# Designing a minibinder for a DUF5615 domain

The surface covered by the binder was formed by the sides of two target helices, one of them rich in glycine and alanine, with a proline-bearing loop at either end of the patch. The target was a DUF5615 domain-containing protein from Hyphomicrobiales, and the 71-residue minibinder lay across it using its second helix. Every structure and outcome here was computed, and no binding was measured.

Target: MNLDFLIDECLHRRLVDLAAARGHLAEHVVRLGLAGTPDGLIAGAAVGRGAVLVTNNRRDFRRIYARLPRHPGLAVIVPNGPLALQARLFEGLMIHLEDHAPADCLVEIDAAGAVTLEPWSAARSD

Starting binder: SKKDRMYKLMIEIPKILIKIFKKLKKKAKGDKKKVDSYQNMIVLNEIGEAEVKDMLKKHRERVANGLEPDN

Co-folded model of the target and the binder:
């Protein structure tokens, strides 16, 4: 499965290399000249490119994506951490998404590597 | 100022895109995937425009209070 990722500036740019090693497309926000750009416009770049946005900023992007009828997916690496942790968790995230389409979903990976994938329209089932 | 002009440009681009996507959405009536895609872009540019307007307002307030240069 060929996925497309946009990696937010809070995450290491080396994650682009990990996506490429698995046959996916990825780009980092800084490389696109979008450093310091407001979250709504970052989301616009991801959605406009058909890319899954990968971020550590769960709260702000959850609020934005909740407003969208359709989207390529929002993927959150929940814990803060160094490159080694980010790389491990991003690898686990990609492995899951290769078998489970991220479109219209909130995808999260926690510190233990557990992945949840929640369809946005069903997110309020509680 | 250069920073003030930068924020104004960052506001104008979303305004133009909203107009374009509203027009495209109207033309795509009956194609739900296209309508939803254009609606996404409208919503995201509306959010982005509001965010930049707030950044410009805060910049001007800080300049007026002597807390940052108006470069």
């Amino acid at each position: 499965m060929n996925l497309d990722f946009l990696i937010d500036e809070c995450l290491h740019r080396r994650l682009v290399d990990l996506a490429a090693a698995r046959g996916h497309l990825a780009e980092h926000v800084v490389r696109l000249g979008l450093a310091g750009t407001p979250d709504g416009l970052i989301a616009g770049a991801a959605v406009g490119r058909g890319a899954v946005l990968v971020t550590n900023n769960r709260r702000d992007f959850r609020r934005i994506y909740a407003r969208l009828p359709r989207h390529p997916g929002l993927a959150v690496i929940v814990p803060n951490g160094p490159l080694a942790l980010q790389a491990r968790l991003f690898e686990g995230l990609m492995i899951h998404l290769e078998d489970h389409a991220p479109a219209d979903c909130l995808v999260e990976i926690d510190a233990a590597g557990a992945v949840t994938l929640e369809p946005w329209s069903a997110a309020r089932s509680d | 100022s250069k920073k003030d002009r930068m924020y104004k440009l960052m506001i104008e681009i979303p305004k133009i895109l909203i107009k374009i996507f509203k027009k495209l959405k109207k033309k795509a009536k009956g194609d739900k995937k296209k309508v939803d895609s254009y609606q996404n872009m409208i919503v995201l540019n509306e959010i982005g425009e509001a965010e930049v307007k707030d950044m410009l307002k805060k910049h001007r307030e800080r300049v007026a209070n002597g807390l940052e240069p108006d470069n």

Each design was made from the best design so far and compared with it.

## The two ends of helix 2

The first design, P14H/N40K, was predicted to bind far worse and was dropped. Binder N40 had rested against target V47, L68 and P69 and hydrogen-bonded to the R70 backbone, while P14, in helix 1, had only grazed target L41. The variant could not be placed reliably. A long, positive lysine may fit poorly beside an arginine-bearing loop, but the two substitutions were not separated.

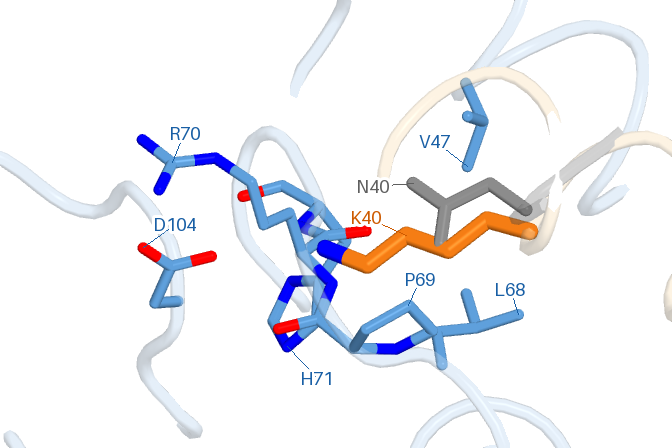
N40K, laid onto the earlier design's pose, near target V47, L68, P69 and R70, with the old side chain gray, the new one orange and target residues blue. Each close-up shows one of several predicted models, with close polar atoms joined by dashes; the text goes by what most predictions agree on, which may be fewer bonds.

With Q39E/M41K, the modelled interface improved, and this became the best design so far. Binder E39 kept the glutamine's contact with target P69, whereas K41 gave up the methionine's contacts with target G44 and G48. Elsewhere, binder E46 formed a salt bridge with target R67, and binder E51 added contact with target G40 and a hydrogen bond to the L41 backbone. The helix may have settled more favorably, though neither substitution could be credited alone.

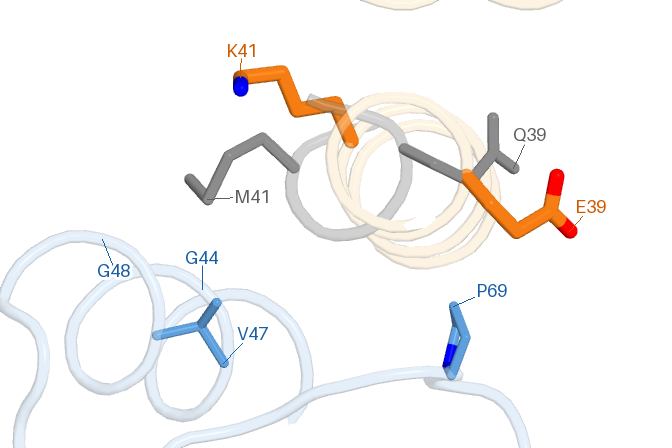
Q39E/M41K with target G44, V47, G48 and P69.

N40Y/E51T was strongly disfavored by the calculation. It altered hydrogen-bonding residues at both ends of the interface: binder N40, bonded to the target R70 backbone, and binder E51, bonded to the backbone of target G40 and L41. No dependable binding position emerged. Tyrosine might have been too bulky, threonine too short, or both.

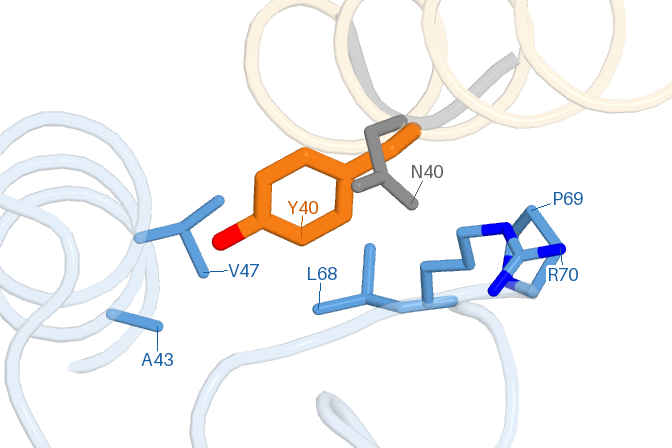
N40Y, laid onto the earlier design's pose, near target V47, L68, P69 and R70.

E51M on its own was expected to hurt a great deal. The binder's glutamate had lain against target P38 and G40, and with methionine the complex became uncertain. Target G40 and L41 sit at the start of a helix, where backbone NH groups lack their usual partners. A carboxylate can accept their hydrogen bonds, which methionine, despite its similar length, probably could not do.

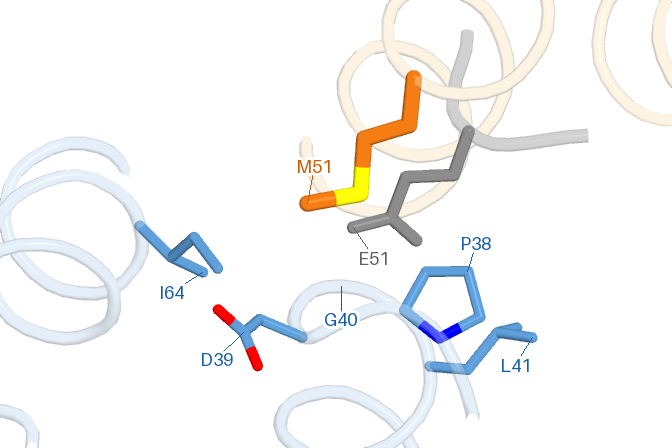
E51M with target P38, D39, G40 and L41.

N40S was predicted to boost binding greatly and was carried forward. Like the asparagine, binder S40 touched target L68 and hydrogen-bonded to the R70 backbone. Binder K33 gained contact with target R70, while the binder's E46 salt bridge and its I47 contact with target I64 disappeared. These exchanges did not explain so large a gain, although serine may have made the same bond with less crowding.

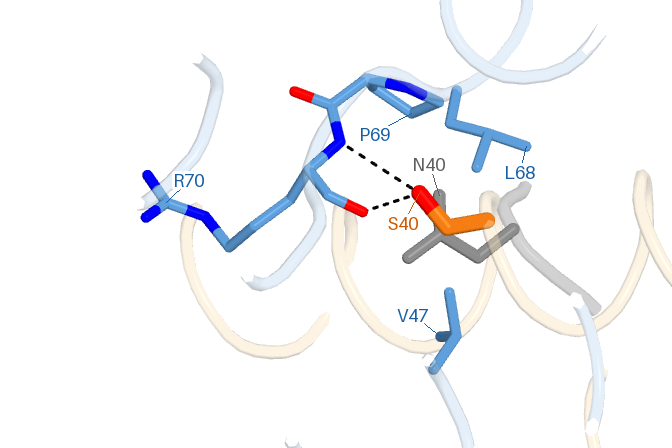
N40S with target V47, L68, P69 and R70.

## Helix 1 and the central contact face

The calculation favored P14I/K23E, which became the best design so far. Both positions lay in binder helix 1 and had made no lasting target contact. Afterward, I14 just brushed target L41, and E23 still touched nothing consistently. Proline disrupts a helix's hydrogen bonding, so its removal may have steadied the binder's fold, but the charge reversal could also have contributed.

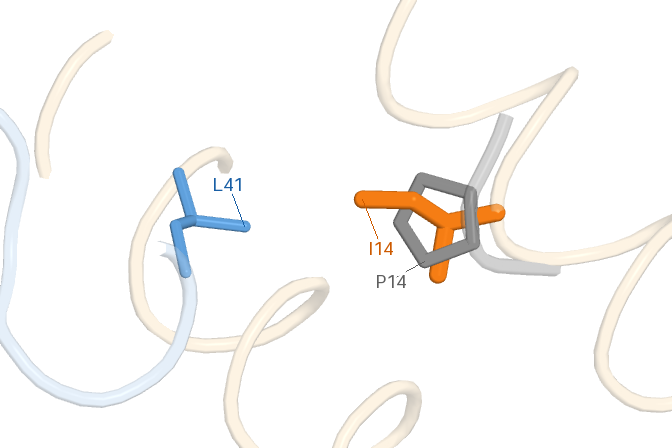
P14I with target L41.

Restoring asparagine with S40N was predicted to diminish binding sharply, so serine stayed. Binder N40 retained the target L68 contact and R70 backbone bond, and also reached target P69. Binder D36 gained a salt bridge with R70, while K33 lost touch with it. The added contacts did not translate into a better design, which reinforced the inference that this spot suited a smaller side chain.

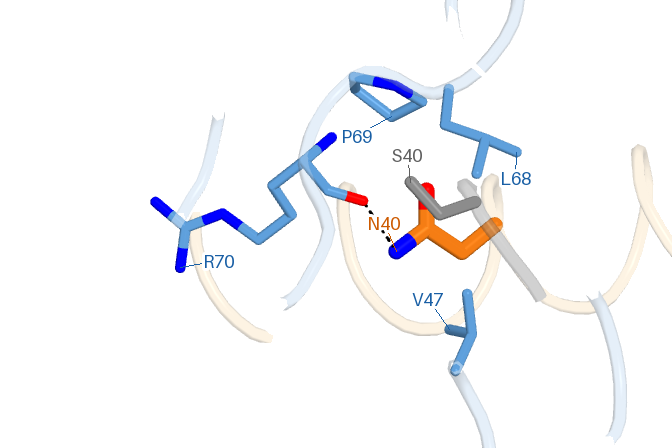
S40N with target V47, L68, P69 and R70.

The modelled interface deteriorated severely with I47N. Binder I47, midway along the contact face, had leaned on target R67, and the asparagine variant had no trustworthy placement. An arginine has a hydrocarbon stretch beneath its charged tip. Isoleucine could plausibly cover that stretch, whereas a polar amide would do so poorly.

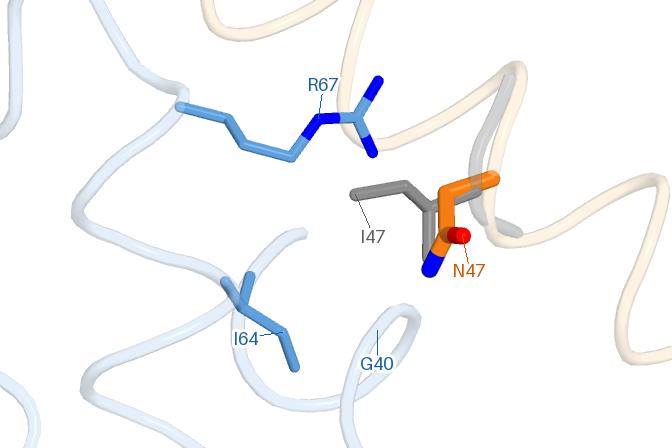
I47N with target G40, I64 and R67.

I18K/L44I left predicted binding about the same and was not adopted. Binder position 18, in helix 1, stayed clear of the target with either residue. At binder position 44, isoleucine preserved the leucine's contacts with target A43, G44 and L68 but lost V47. This nonpolar patch apparently tolerated a differently branched side chain of the same size.

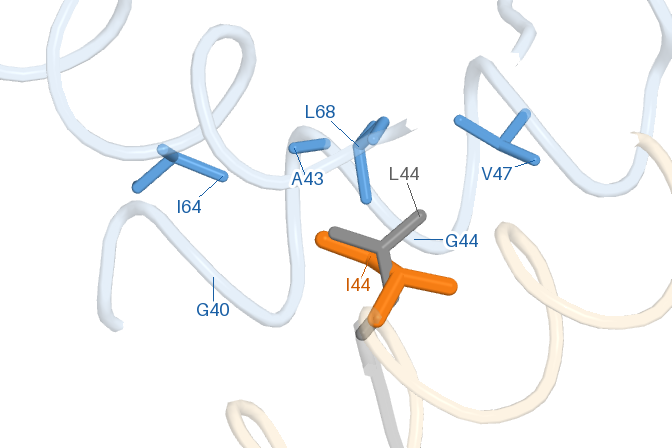
L44I with target A43, G44, V47 and L68.

## The P38 and R70 edges of the site

E51K was expected to hurt substantially. Binder K51 still touched target P38, but the G40 contact and the hydrogen bonds to the G40 and L41 backbone were gone. A new salt bridge between binder D36 and target R70 did not compensate. Lysine's charged group cannot accept hydrogen bonds, and its positive charge probably suited the start of a helix poorly.

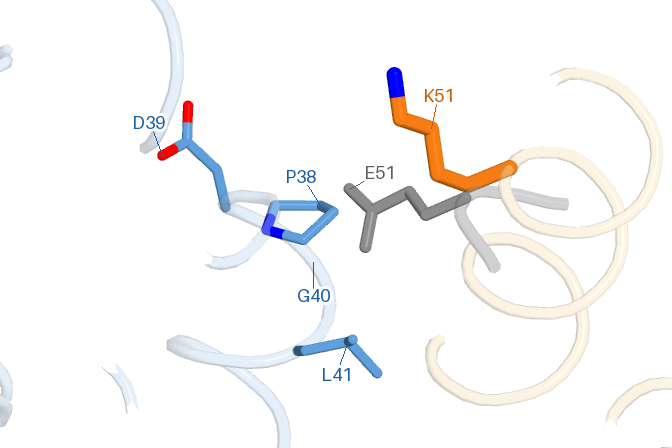
E51K with target P38, D39, G40 and L41.

The S40F design was predicted to bind far worse. In place of the binder serine's contact with target L68 and bond to the R70 backbone, there was no reliable complex at all. Phenylalanine has no hydroxyl to offer, and its ring probably needed more room than the loop allowed.

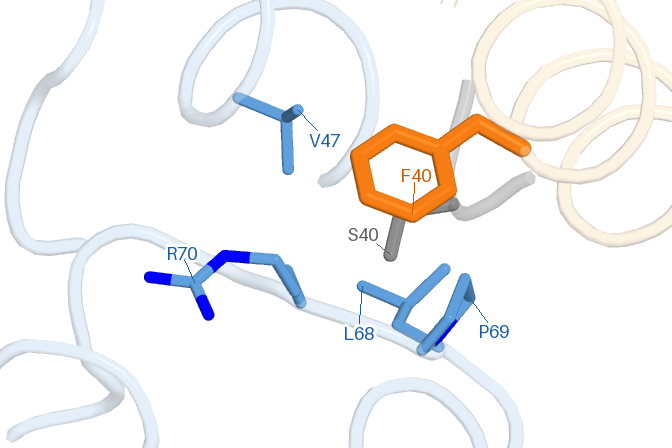
S40F with target V47, L68, P69 and R70.

The calculation strongly disfavored L44F/E51L. Binder F44 still met target A43, G44, V47 and L68, and binder L51 touched target P38 and L41 without the glutamate's hydrogen bonds. Binder S40 lost its L68 contact and R70 bond, and binder K32 came close to the like-charged R70, although binder D36 and E46 gained salt bridges. The ring may have displaced the helix, but losing E51 could have been enough by itself.

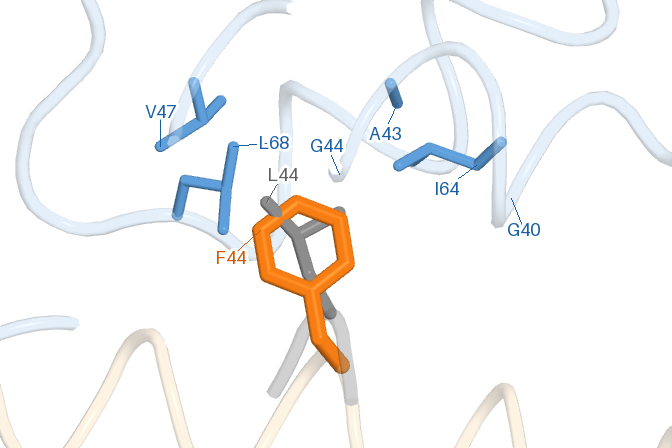
L44F with target A43, G44, V47 and L68.

E39R/S40D was predicted to diminish binding severely. Binder E39 had contacted target P69, with S40 beside it bonded to the R70 backbone, and the variant could not be positioned with any certainty. Aspartate is larger than serine and cannot normally donate a hydrogen bond, while arginine brought positive charge toward an already positive loop. Either could have been responsible.

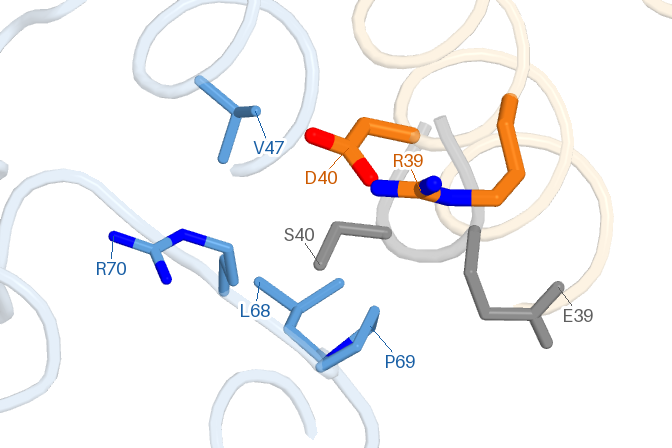
E39R/S40D with target V47, L68, P69 and R70.

E51D was expected to hurt, though less drastically than methionine or lysine there. Binder D51 kept the target P38 contact and the G40 backbone bond, but lost the close fit against G40 and the bond to L41. Since the charge was unchanged, the result suggested that reach mattered too: aspartate is shorter by one methylene group.

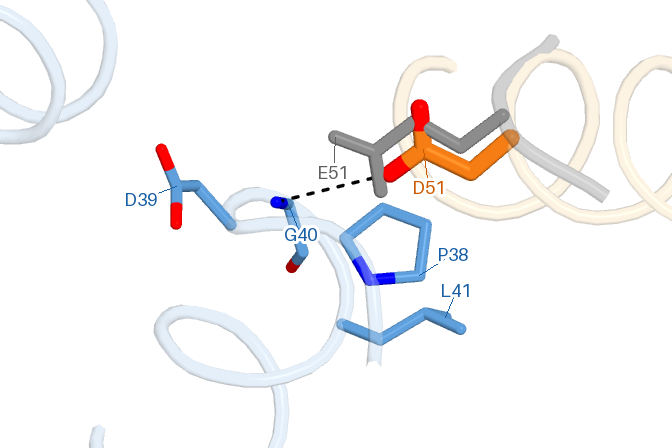
E51D with target P38, D39, G40 and L41.

## The nonpolar center and its flanks

With D36I/L44S, the modelled interface deteriorated greatly. Binder I36 touched target P69 and R70 as the aspartate had, but S44 only skimmed target G40, A43, G44 and L68. Other contacts shifted, with binder I47 gaining target I64 and binder E51 losing its fit against G40. Serine probably left the patch that leucine had covered underfilled, although the effect of D36I was not isolated.

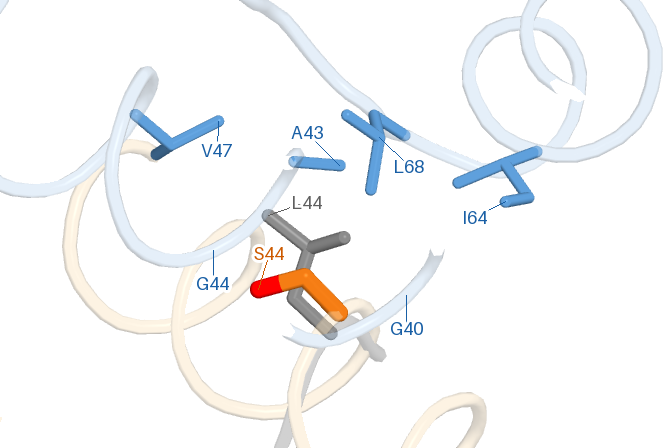
L44S with target A43, G44, V47 and L68.

S37F/I47L was predicted to bind worse. Binder S37 had been at the fringe of target R70, and F37 made only glancing contact with it and with target V47. Binder L47 exchanged target R67 for G40 and I64, while binder D36 gained a salt bridge with R70. Side-chain shape may have mattered at position 47, or the largely unburied phenylalanine may have carried a cost.

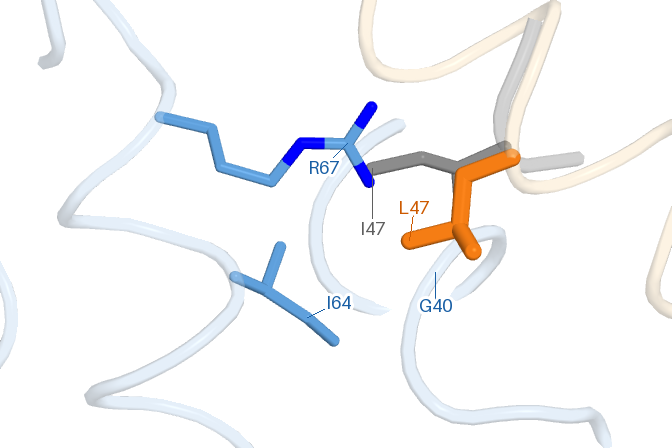
I47L with target G40, I64 and R67.

E39L/L44M was heavily disfavored by the calculation. Binder E39 had touched target P69 and binder L44 had covered target A43, G44, V47 and L68, but the variant yielded no dependable arrangement. Flexible methionine may have filled the patch less well, or the lost negative charge may have mattered. The contacts could not settle which.

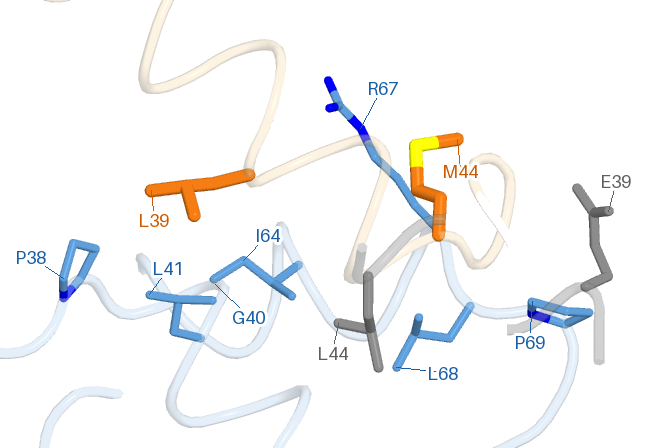
E39L/L44M with target I64, R67, L68 and P69.

D36Q/V52A was expected to hurt considerably. Binder Q36 maintained the contacts with target P69 and R70, but A52 lost the valine's hold on target L41 and only grazed P38. Neighboring E51 lost its G40 contact and L41 hydrogen bond, despite new contacts from binder M10, I14 and I47. Valine may have helped position the glutamate, though removing the charge at position 36 remained another explanation.

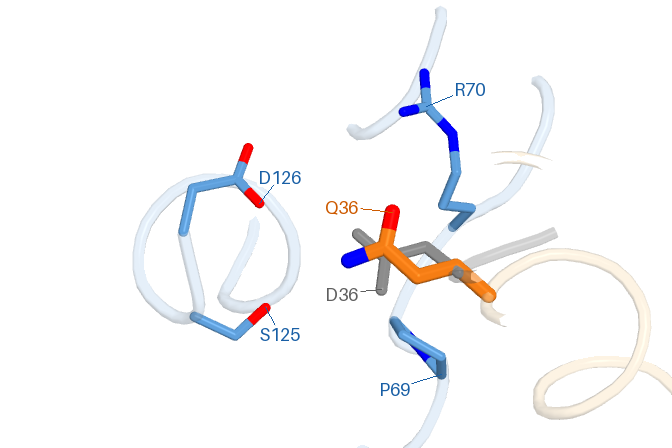
D36Q with target P69 and R70.

S40F/G48Y was predicted to bind much worse. Binder S40 had bonded to the target R70 backbone and binder G48 had lightly touched target L41; with both made aromatic, no reliable complex was found. S40F alone had already done this, so the design revealed little about tyrosine at position 48.

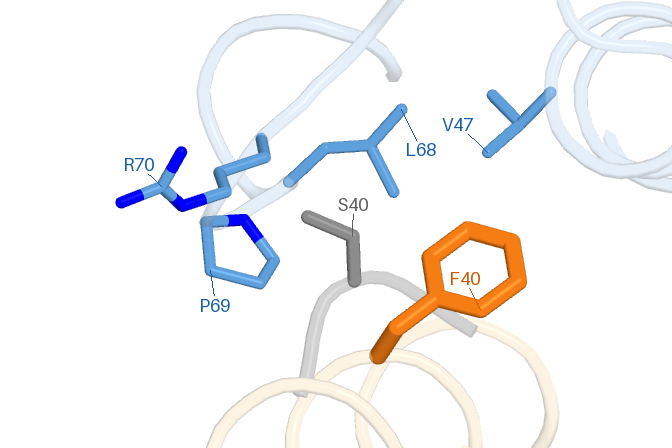
S40F with target V47, L68, P69 and R70.

## What this surface wants from a binder

The best design overall carried P14I/K23E/Q39E/N40S/M41K and was predicted to bind far better than the starting binder.

Final binder: SKKDRMYKLMIEIIKILIKIFKELKKKAKGDKKKVDSYESKIVLNEIGEAEVKDMLKKHRERVANGLEPDN

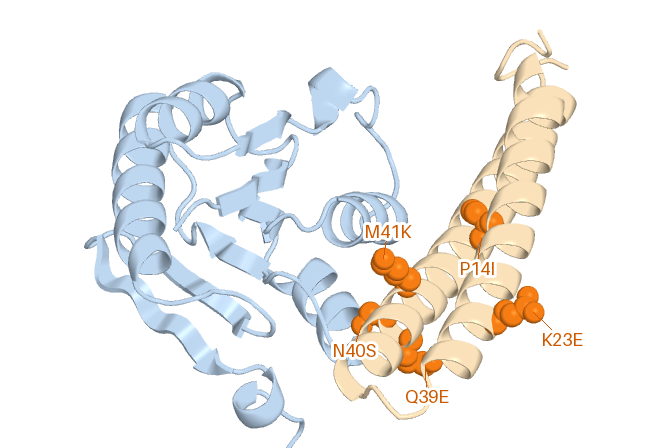
The whole final complex, with the target pale blue, the binder pale orange and side chains that differ from the start shown as orange spheres.

The predictions favored a helix with a hydrogen-bonding residue toward each end and a nonpolar middle. At binder position 40, they favored a small serine against target L68 and the R70 backbone. At position 51, they favored glutamate, with the charge and reach to engage the backbone of target G40 and L41. In between, they favored leucine or isoleucine at 44, over target A43, G44 and L68, and isoleucine at 47, against target R67.

Binder K33, D36, E39 and V43 lined the target's R67 to R70 stretch, K41 touched target V47 in the final model, and V52 and M55 covered target L41 and P38. Their individual contributions were not isolated, nor was that of removing the helix 1 proline.

The calculations argued against larger residues at binder position 40, a polar amide at 47, and any of the replacements tried for E51. Extra salt bridges to target R70 appeared in several disfavored designs, so the predictions favored preserving the backbone hydrogen bonds and central fit over adding charged contacts at the edge.